The design is an antibody Fv directed at an acyl carrier protein from Eubacteriales.

Target sequence: MTIENIKKILADQLYIDINDISEDSDIIDDLGADSLDIAELIMSVEEEYGIIVTDERLMGIRTIGQLTDLLNETV

Starting design: VH: EVQLQESGPSLVKPSQTLSLTCSVTGVRIGILELNWIRKFPGNKFEYMGYIDQGGDTSYNPSLKSRISFTRDTSKNQFYLKLNSVTTEDTATYYCAIGDLKIWGAGTTVTVSS VL: DVVMTQSPVSLPVSLGDQASISCRSSQSLVDSNGKNRVHWFLQKPGQSPKLLIYKRRPGKSGVPDRFSGSGSGTDFTFKISRVEAEDLGVYFCFQGLKSPPTFGGGTKLEIK

Predicted complex (target, then binder):
Amino acid sequence: MTIENIKKILADQLYIDINDISEDSDIIDDLGADSLDIAELIMSVEEEYGIIVTDERLMGIRTIGQLTDLLNETV
Amino acid sequence: EVQLQESGPSLVKPSQTLSLTCSVTGVRIGILELNWIRKFPGNKFEYMGYIDQGGDTSYNPSLKSRISFTRDTSKNQFYLKLNSVTTEDTATYYCAIGDLKIWGAGTTVTVSS
Amino acid sequence: DVVMTQSPVSLPVSLGDQASISCRSSQSLVDSNGKNRVHWFLQKPGQSPKLLIYKRRPGKSGVPDRFSGSGSGTDFTFKISRVEAEDLGVYFCFQGLKSPPTFGGGTKLEIK
């Protein structure tokens, strides 16, 4: 998984310009996501890449970079 | 697709405790903010409160001494208890998630002798 | 609590008319970025409230482009440029900025 793929999914889901998203963007405070948006993003990634991410590992994730790192650890 | 469904008694006697369940399908609730809202006769909504993603609760001050929320992430359900009900608690009760983007169908509860 | 006052209580229209619904708050609902923080719901008979998302990217799922919301400070307006039969129901304004979140009393959009 690449950070650009994650940015694309998030931009489409939140209706924002992909060029306004950076690795350090706070998914909630900067991009306006809520917890359902994050849960739906994870579900989309789980389906596309055939992985399972536990709720415990998602706690405390705030940035695109952190999410990308977590998902690559799961591969 | 994400769906919510409220369940519980449709009739409760005054002074009893109202207990409701919200069952969620299509998404895991463990990182979600989980909301309860009710609508009284006459088109008046009241936001009752929420469980945050860490499991901590926040209640409308108007209900603070009577209400409690809990969740069971293994069943993908969350719950409302409202103590010492009166006829003024007669309402349609809704659960909701996603900053109120997704609501359950609602369950009508009548408080009557 | 922030009081949300809607007007009119009932708004009779003909299909194809423009409709305008007002909501006034007892406190300012503009965040630090100058964005209005009032949201609108539609509830049709026998249905749950539906959140109306008036800002969205073209081509994505959401509310029709004929819906728009505007306002600042304490005065907020929801408009429908051309009313269709599926738009009929009761509209509620809502604020989640000040605790506790509060709803307006509703505006019934109905056929003349």

All structures and outcomes here are computed, so every statement about binding is a prediction from a model. Numbering runs sequentially along each chain. Binder residues are marked VH or VL, and unmarked ones belong to the target.

At the start, VH does most of the work. In CDR-H1, VH Val27, VH Ile31 and VH Leu32 cover a helical patch around Leu36 and Ala39, while VH Arg28 forms salt bridges with Glu46 and Asp55. In CDR-H3, VH Lys101 pairs with Asp34 and Asp37. VL Arg57 and VL Lys60 rest against Tyr15. Each candidate is built from, and compared with, the best design so far, called the parent sequence.

The first candidate changes VH Gly30 to Lys and VH Gly98 to Asn. The former glycine grazes Asp55, and the latter, in CDR-H3, grazes Asp34 and Leu36. Would dropping it mean missing a better binder?

Result: No, predicted binding declines. The model cannot place the binder reliably. Either new side chain could be crowding the interface.

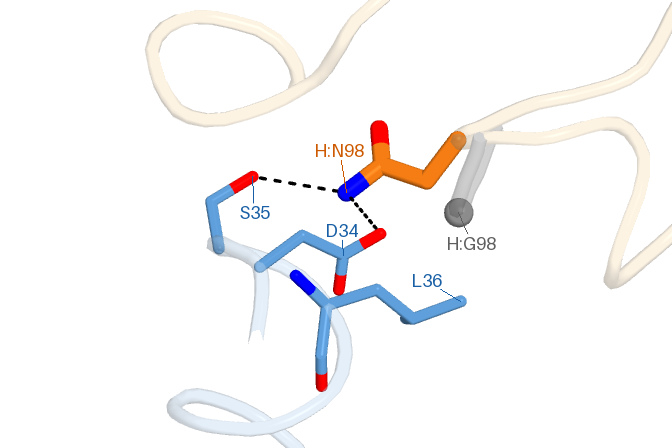
VH Gly98 to Asn near Asp34, Ser35 and Leu36, with the old residue in gray, the new in orange and the target's residues in blue. Dashes in these pictures mark polar contacts in a single prediction; the description keeps to bonds found in a majority of the models.

Is the design a worse binder than the parent sequence after VH Gly98 to Phe alone, at that spot beside Asp34 and Leu36?

Result: Yes, it is predicted to bind far worse. No dependable pose emerges, probably because a ring needs room that glycine does not.

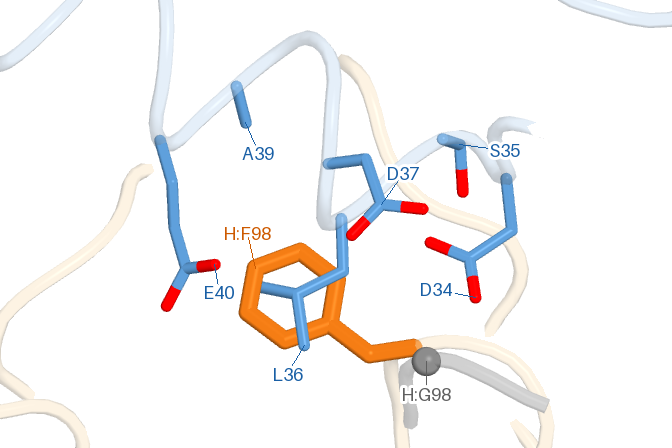
VH Gly98 to Phe laid onto the parent's pose, near Asp34, Leu36 and Glu40.

How would you classify the effect of a smaller replacement for the same glycine, VH Gly98 to Asp: increased, decreased or unchanged binding?

Result: Decreased, according to the prediction. The pose is again uncertain. Even a short side chain may be too much here, and this one also brings negative charge close to Asp34.

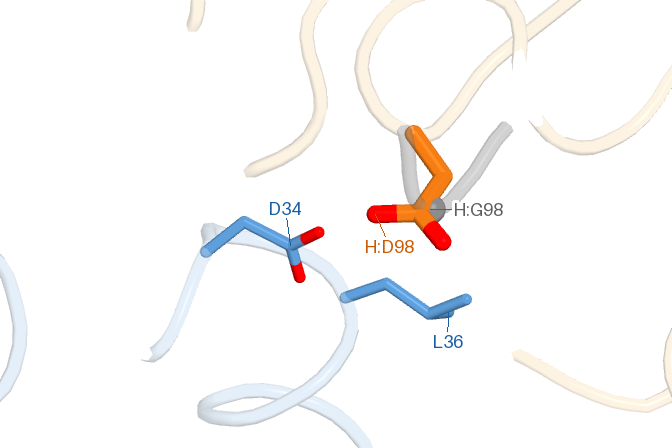
VH Gly98 to Asp beside Asp34 and Leu36.

VH Ile31 lies against Ala39, Asp55 and Leu58, and VH Gly54 in CDR-H2 brushes Met59. Is the variant with VH Ile31 to His and VH Gly54 to Tyr worse than the parent sequence?

Result: Yes, its predicted binding is much worse, with no trustworthy pose. Histidine may be too polar for a largely greasy site, or tyrosine too bulky for its own.

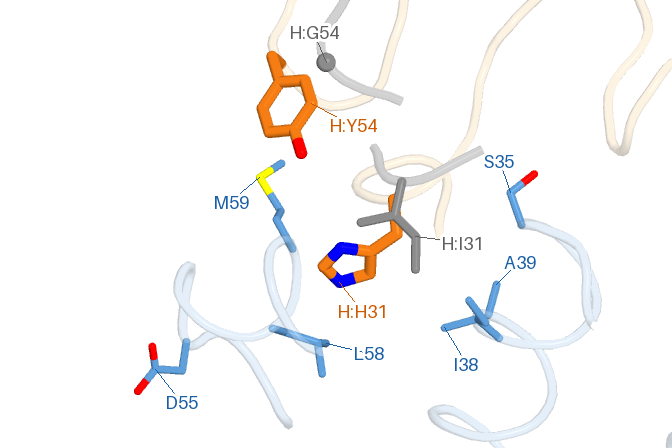
VH Ile31 to His and VH Gly54 to Tyr, with Ala39, Asp55, Leu58 and Met59.

Next come VH Ile31 to Val, VH Leu32 to Tyr and VL Arg57 to Pro. The isoleucine sits on Ala39, Asp55 and Leu58, the leucine on Ser35 and Leu36, and the arginine on Tyr15. What affinity change is expected?

Result: A large predicted decrease. The model finds no convincing arrangement. Reduced reach, added bulk and a stiffened loop are all plausible causes.

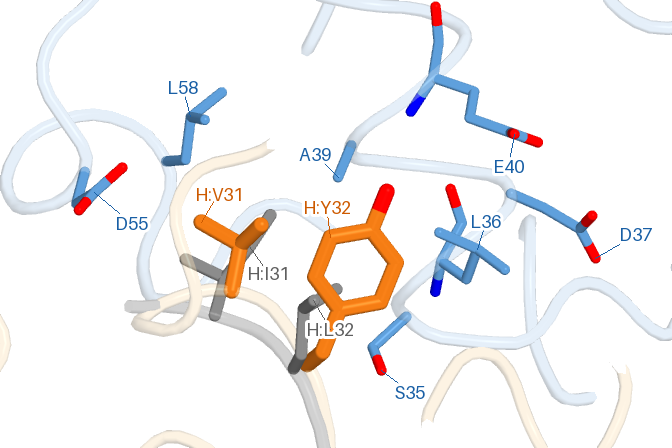
VH Ile31 to Val and VH Leu32 to Tyr laid onto the parent's pose, near Ser35, Leu36 and Ala39.

VH Leu32 covers Ser35 and Leu36, while VH Lys101 bridges to Asp34 and Asp37. With VH Leu32 to Phe and VH Lys101 to Asn, would binding get stronger?

Result: No, it is predicted to weaken sharply, and the pose is unresolved. Asparagine cannot make the salt bridges, and an aromatic ring may fit poorly at VH position 32.

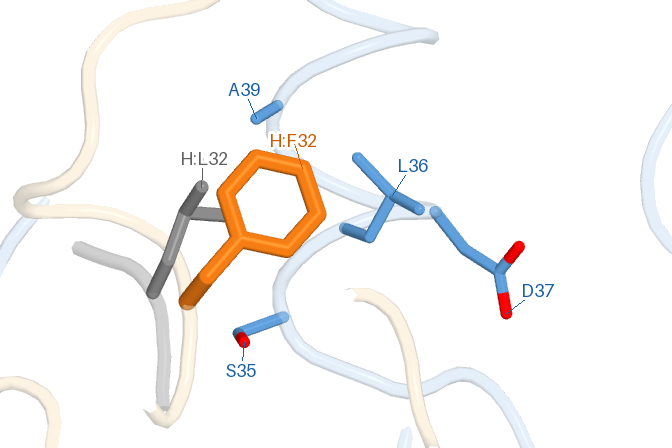
VH Leu32 to Phe laid onto the parent's pose, near Ser35, Leu36 and Ala39.

VL Arg37, in CDR-L1, has no lasting contact with the target. Would leaving out VL Arg37 to Tyr mean missing a better binder?

Result: Yes, keep it, as it is predicted to bind better. The tyrosine makes no regular contact either, and VL Lys60 leaves Tyr15, so the contacts do not explain the gain. This becomes the parent sequence.

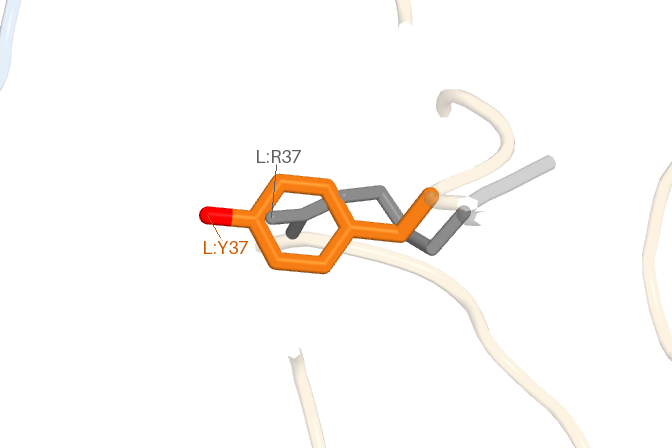
VL Arg37 to Tyr, with no target residue close enough to draw.

VH Gly54 only skims Met59. Is the design a worse binder after VH Gly54 to Asn?

Result: No, predicted binding is about the same. Asparagine also just skims Met59, apparently adding little. VH Val27 trades Met43 for Ala39 and VH Ile31 picks up Ile38, but the change is not carried forward.

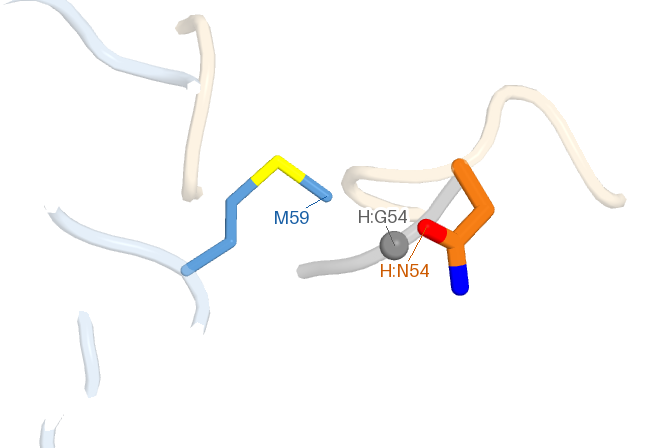
VH Gly54 to Asn beside Met59.

Now take VH Ile31 to Leu, VH Lys101 to Arg and VL Lys60 to Arg. The isoleucine contacts Ala39, Asp55 and Leu58, the VH lysine pairs with Asp34 and Asp37, and the VL lysine has no stable partner. Is binding increased, decreased or unchanged?

Result: Increased in the prediction, and this becomes the parent sequence. The pose shifts, settling VH Leu31 on Ala39, Ile42 and Met43. VH Arg101 keeps the salt bridges and also leans on Asp34 and Leu36, while VL Arg60 pairs with Asp37.

Elsewhere, VH Val2 gains Leu36 and VH Asp52 gains Met59. VH Leu32 trades Ser35 for Ala39, VH Arg28 loses Asp55, and VH Glu33 loses its backbone hydrogen bond to Ser35. Leucine plausibly suits the nonpolar helix face, and arginine's broad charged tip the aspartates, though no single change can take the credit.

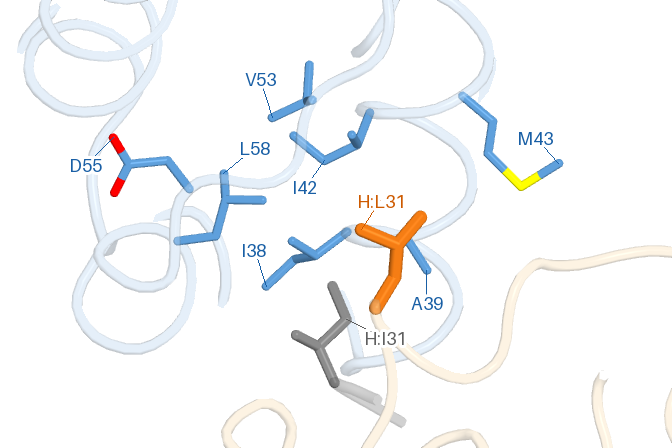
VH Ile31 to Leu among Ala39, Ile42, Met43, Asp55 and Leu58.

In this pose VH Asp99 hydrogen bonds with Ser35, and VH Arg101 holds Asp34, Leu36 and Asp37. Is the variant with VH Asp99 to Ile and VH Arg101 to Tyr worse than the parent sequence?

Result: Yes, it is predicted to be far worse. Isoleucine finds no lasting partner, and tyrosine merely rests on Asp34. VL Arg60 gains Leu36 as VH Leu32 loses Ala39. Giving up both hydrogen bonds and salt bridges probably explains the drop.

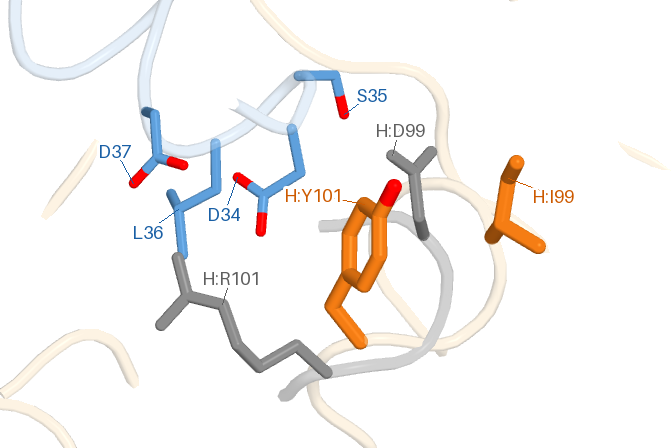
VH Asp99 to Ile and VH Arg101 to Tyr beside Asp34, Ser35, Leu36 and Asp37.

VH Gly98 lightly touches Asp34, Ser35 and Leu36, while the framework residue VL Tyr54 has no consistent contact. What affinity change is expected from VH Gly98 to Arg with VL Tyr54 to Glu?

Result: A steep predicted decrease, without a reliable pose. Arginine would complement the nearby acids, but the earlier candidates suggest it has no room. The glutamate could also be unwelcome near this acidic target.

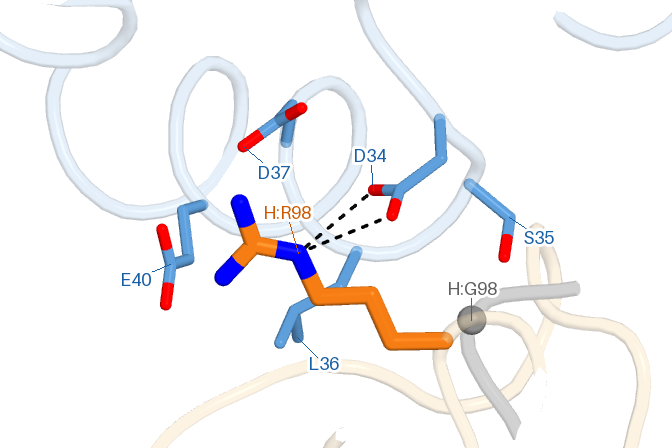
VH Gly98 to Arg near Asp34, Leu36, Asp37 and Glu40.

VL Arg57, in CDR-L2, now hydrogen bonds to the backbone of Leu31 and Gly32, while VL Tyr54 has no firm contact. Would VL Tyr54 to Phe with VL Arg57 to Thr strengthen binding?

Result: No, predicted binding stays about level, and neither change is kept. Phenylalanine gains no partner, and threonine only brushes the target loop. New contacts may compensate: VL Lys35 pairs with Asp29, VL Pro58 meets Ile16, and VL Arg60 bonds to the Gly32 backbone.

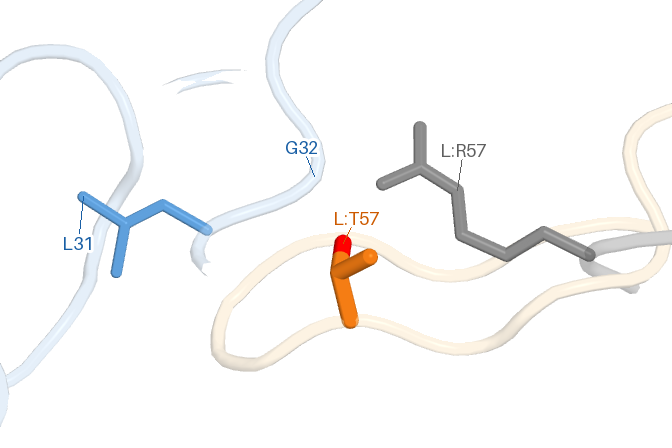
VL Arg57 to Thr near Leu31 and Gly32, with the old binder laid onto the new pose.

VH Arg28 forms a salt bridge with Glu46 and a hydrogen bond to the Val53 backbone. Would dropping VH Arg28 to His mean missing a better binder?

Result: No, predicted binding falls a long way. Histidine loses both interactions and just grazes Met43, while VH Asp99 loses hydrogen bonds to Ser35. Arginine's length and charge seem to anchor the wider interface.

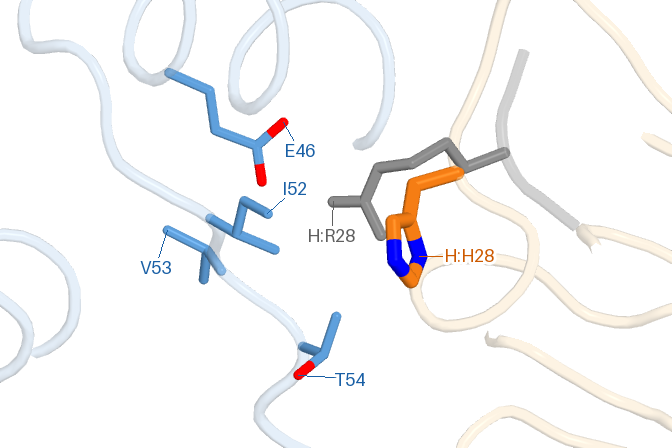
VH Arg28 to His near Glu46, Ile52, Val53 and Thr54.

VH Val27 sits against Leu36 and Met43, and VH Asp52 against Met59. Is the design a worse binder after VH Val27 to Thr and VH Asp52 to Tyr?

Result: Yes, it is predicted to bind worse. Tyrosine still meets Met59 and threonine keeps Leu36, but both VH Thr27 and VH Leu31 lose Met43, and VH Val2 leaves Leu36. Swapping a methyl for a hydroxyl may loosen this nonpolar cluster, although the tyrosine could share the blame.

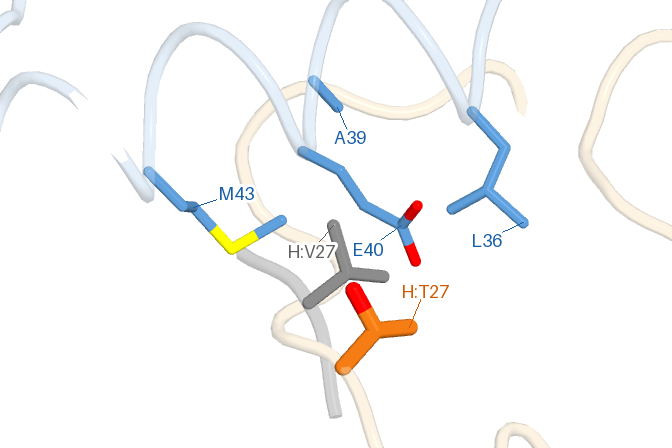
VH Val27 to Thr among Leu36, Ala39, Glu40 and Met43.

Another candidate pairs VH Arg28 to Gly, at the contact with Glu46 and Val53, with VL Tyr54 to Phe, at a position with no steady partner. Is binding increased, decreased or unchanged?

Result: Greatly decreased in the prediction, with no credible pose. The phenylalanine was tolerated in an earlier pairing, so the missing arginine is the likelier cause.

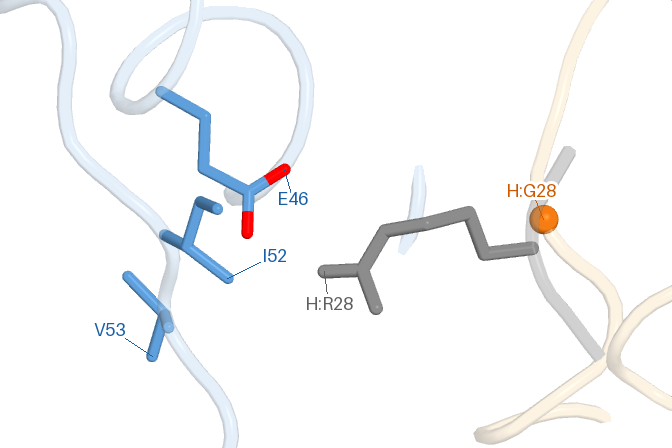
VH Arg28 to Gly near Glu46, Ile52 and Val53.

VH Gly26 in CDR-H1 just brushes Met43, and VL Leu97 in CDR-L3 has no persistent contact. Is the variant with VH Gly26 to Glu and VL Leu97 to Val worse than the parent sequence?

Result: No, it is predicted to be better, and it becomes the parent sequence. Neither new side chain adds a contact, so any effect is probably indirect. VH Asp99 nestles against Ser35 and VL Tyr54 reaches Ile28, though VL Lys55 comes near the like-charged Arg62.

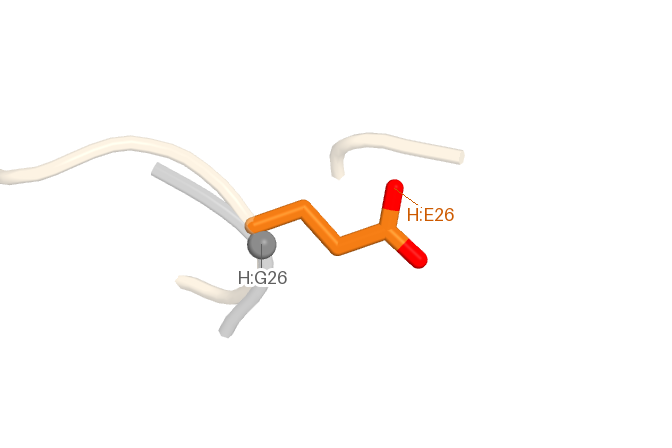
VH Gly26 to Glu, with no target residue near enough to show.

VH Gly54 now grazes Glu56 and Met59, and VL Gly96 in CDR-L3 holds no contact. What affinity change is expected from VH Gly54 to Asn with VL Gly96 to Ser?

Result: A predicted increase, making this the parent sequence. Asparagine lies against Glu56, serine stays unpartnered, and VH Arg28 adds contact with Met43. The asparagine alone was neutral earlier, so the gain may depend on the shifted pose, the serine or both.

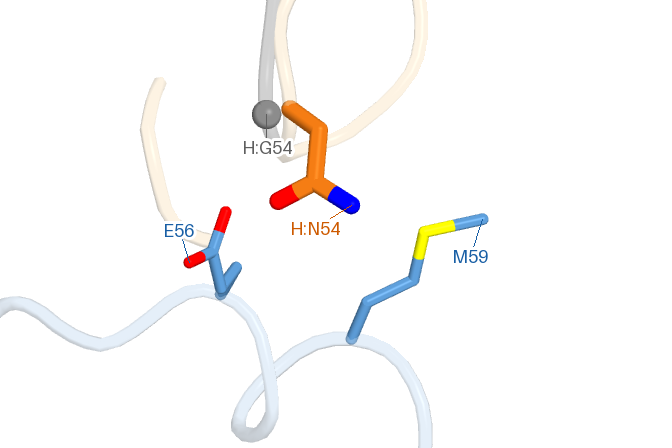
VH Gly54 to Asn beside Glu56 and Met59.

Consider VH Arg28 to Met, VH Leu31 to Val and VL Lys55 to Arg. The arginine engages Met43, Glu46 and Val53, the leucine covers Ala39, Ile42 and Met43, and the lysine pairs with Asp29 near Arg62. Would binding get stronger?

Result: No, it is predicted to weaken greatly, and no secure pose is found. Methionine lacks the charge to pair with Glu46, which fits the other losses at VH position 28, but the other changes may contribute.

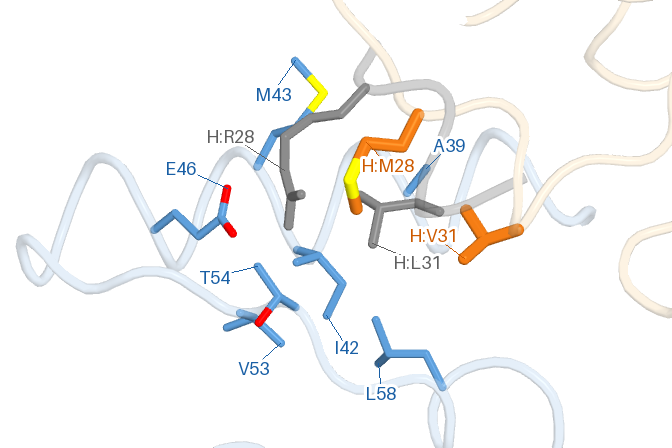
VH Arg28 to Met and VH Leu31 to Val near Ala39, Ile42, Met43, Glu46 and Val53.

The best design overall carries VH Gly26 to Glu, Ile31 to Leu, Gly54 to Asn and Lys101 to Arg, along with VL Arg37 to Tyr, Lys60 to Arg, Gly96 to Ser and Leu97 to Val. It is predicted to bind far better than the start, with a confidently modelled interface.

Final design: VH: EVQLQESGPSLVKPSQTLSLTCSVTEVRIGLLELNWIRKFPGNKFEYMGYIDQNGDTSYNPSLKSRISFTRDTSKNQFYLKLNSVTTEDTATYYCAIGDLRIWGAGTTVTVSS VL: DVVMTQSPVSLPVSLGDQASISCRSSQSLVDSNGKNYVHWFLQKPGQSPKLLIYKRRPGRSGVPDRFSGSGSGTDFTFKISRVEAEDLGVYFCFQSVKSPPTFGGGTKLEIK

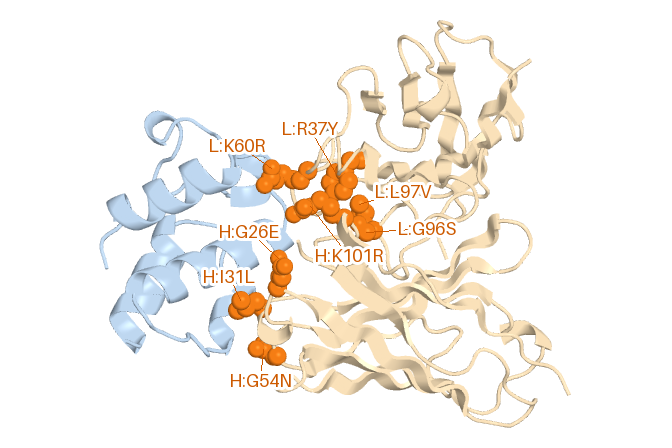
The final complex, with the target in pale blue, the binder in pale orange and side chains that differ from the start as orange spheres.

So what does this target want? The predictions favor a nonpolar center flanked by positive charge. Aliphatic side chains at VH Val27, VH Leu31, VH Leu32 and VH Ile102 cover Leu36, Ala39, Ile42 and Met43. On one side, VH Arg28 reaches Glu46 and the Val53 backbone. On the other, VH Arg101 pairs with Asp34 and Asp37, supported by VL Arg60 at Asp37, while VH Asp99 supplies hydrogen bonds to Ser35. The edges, including VH position 54 and VL position 57, appear more forgiving.

The predictions argue against replacing VH Arg28 or adding a side chain at VH Gly98, the two lessons backed by single changes. On weaker evidence from combined changes, they also disfavor polar residues at VH positions 27 and 31, valine at VH position 31, aromatic rings at VH position 32, and loss of the hydrogen bonds and positive charge at VH positions 99 and 101.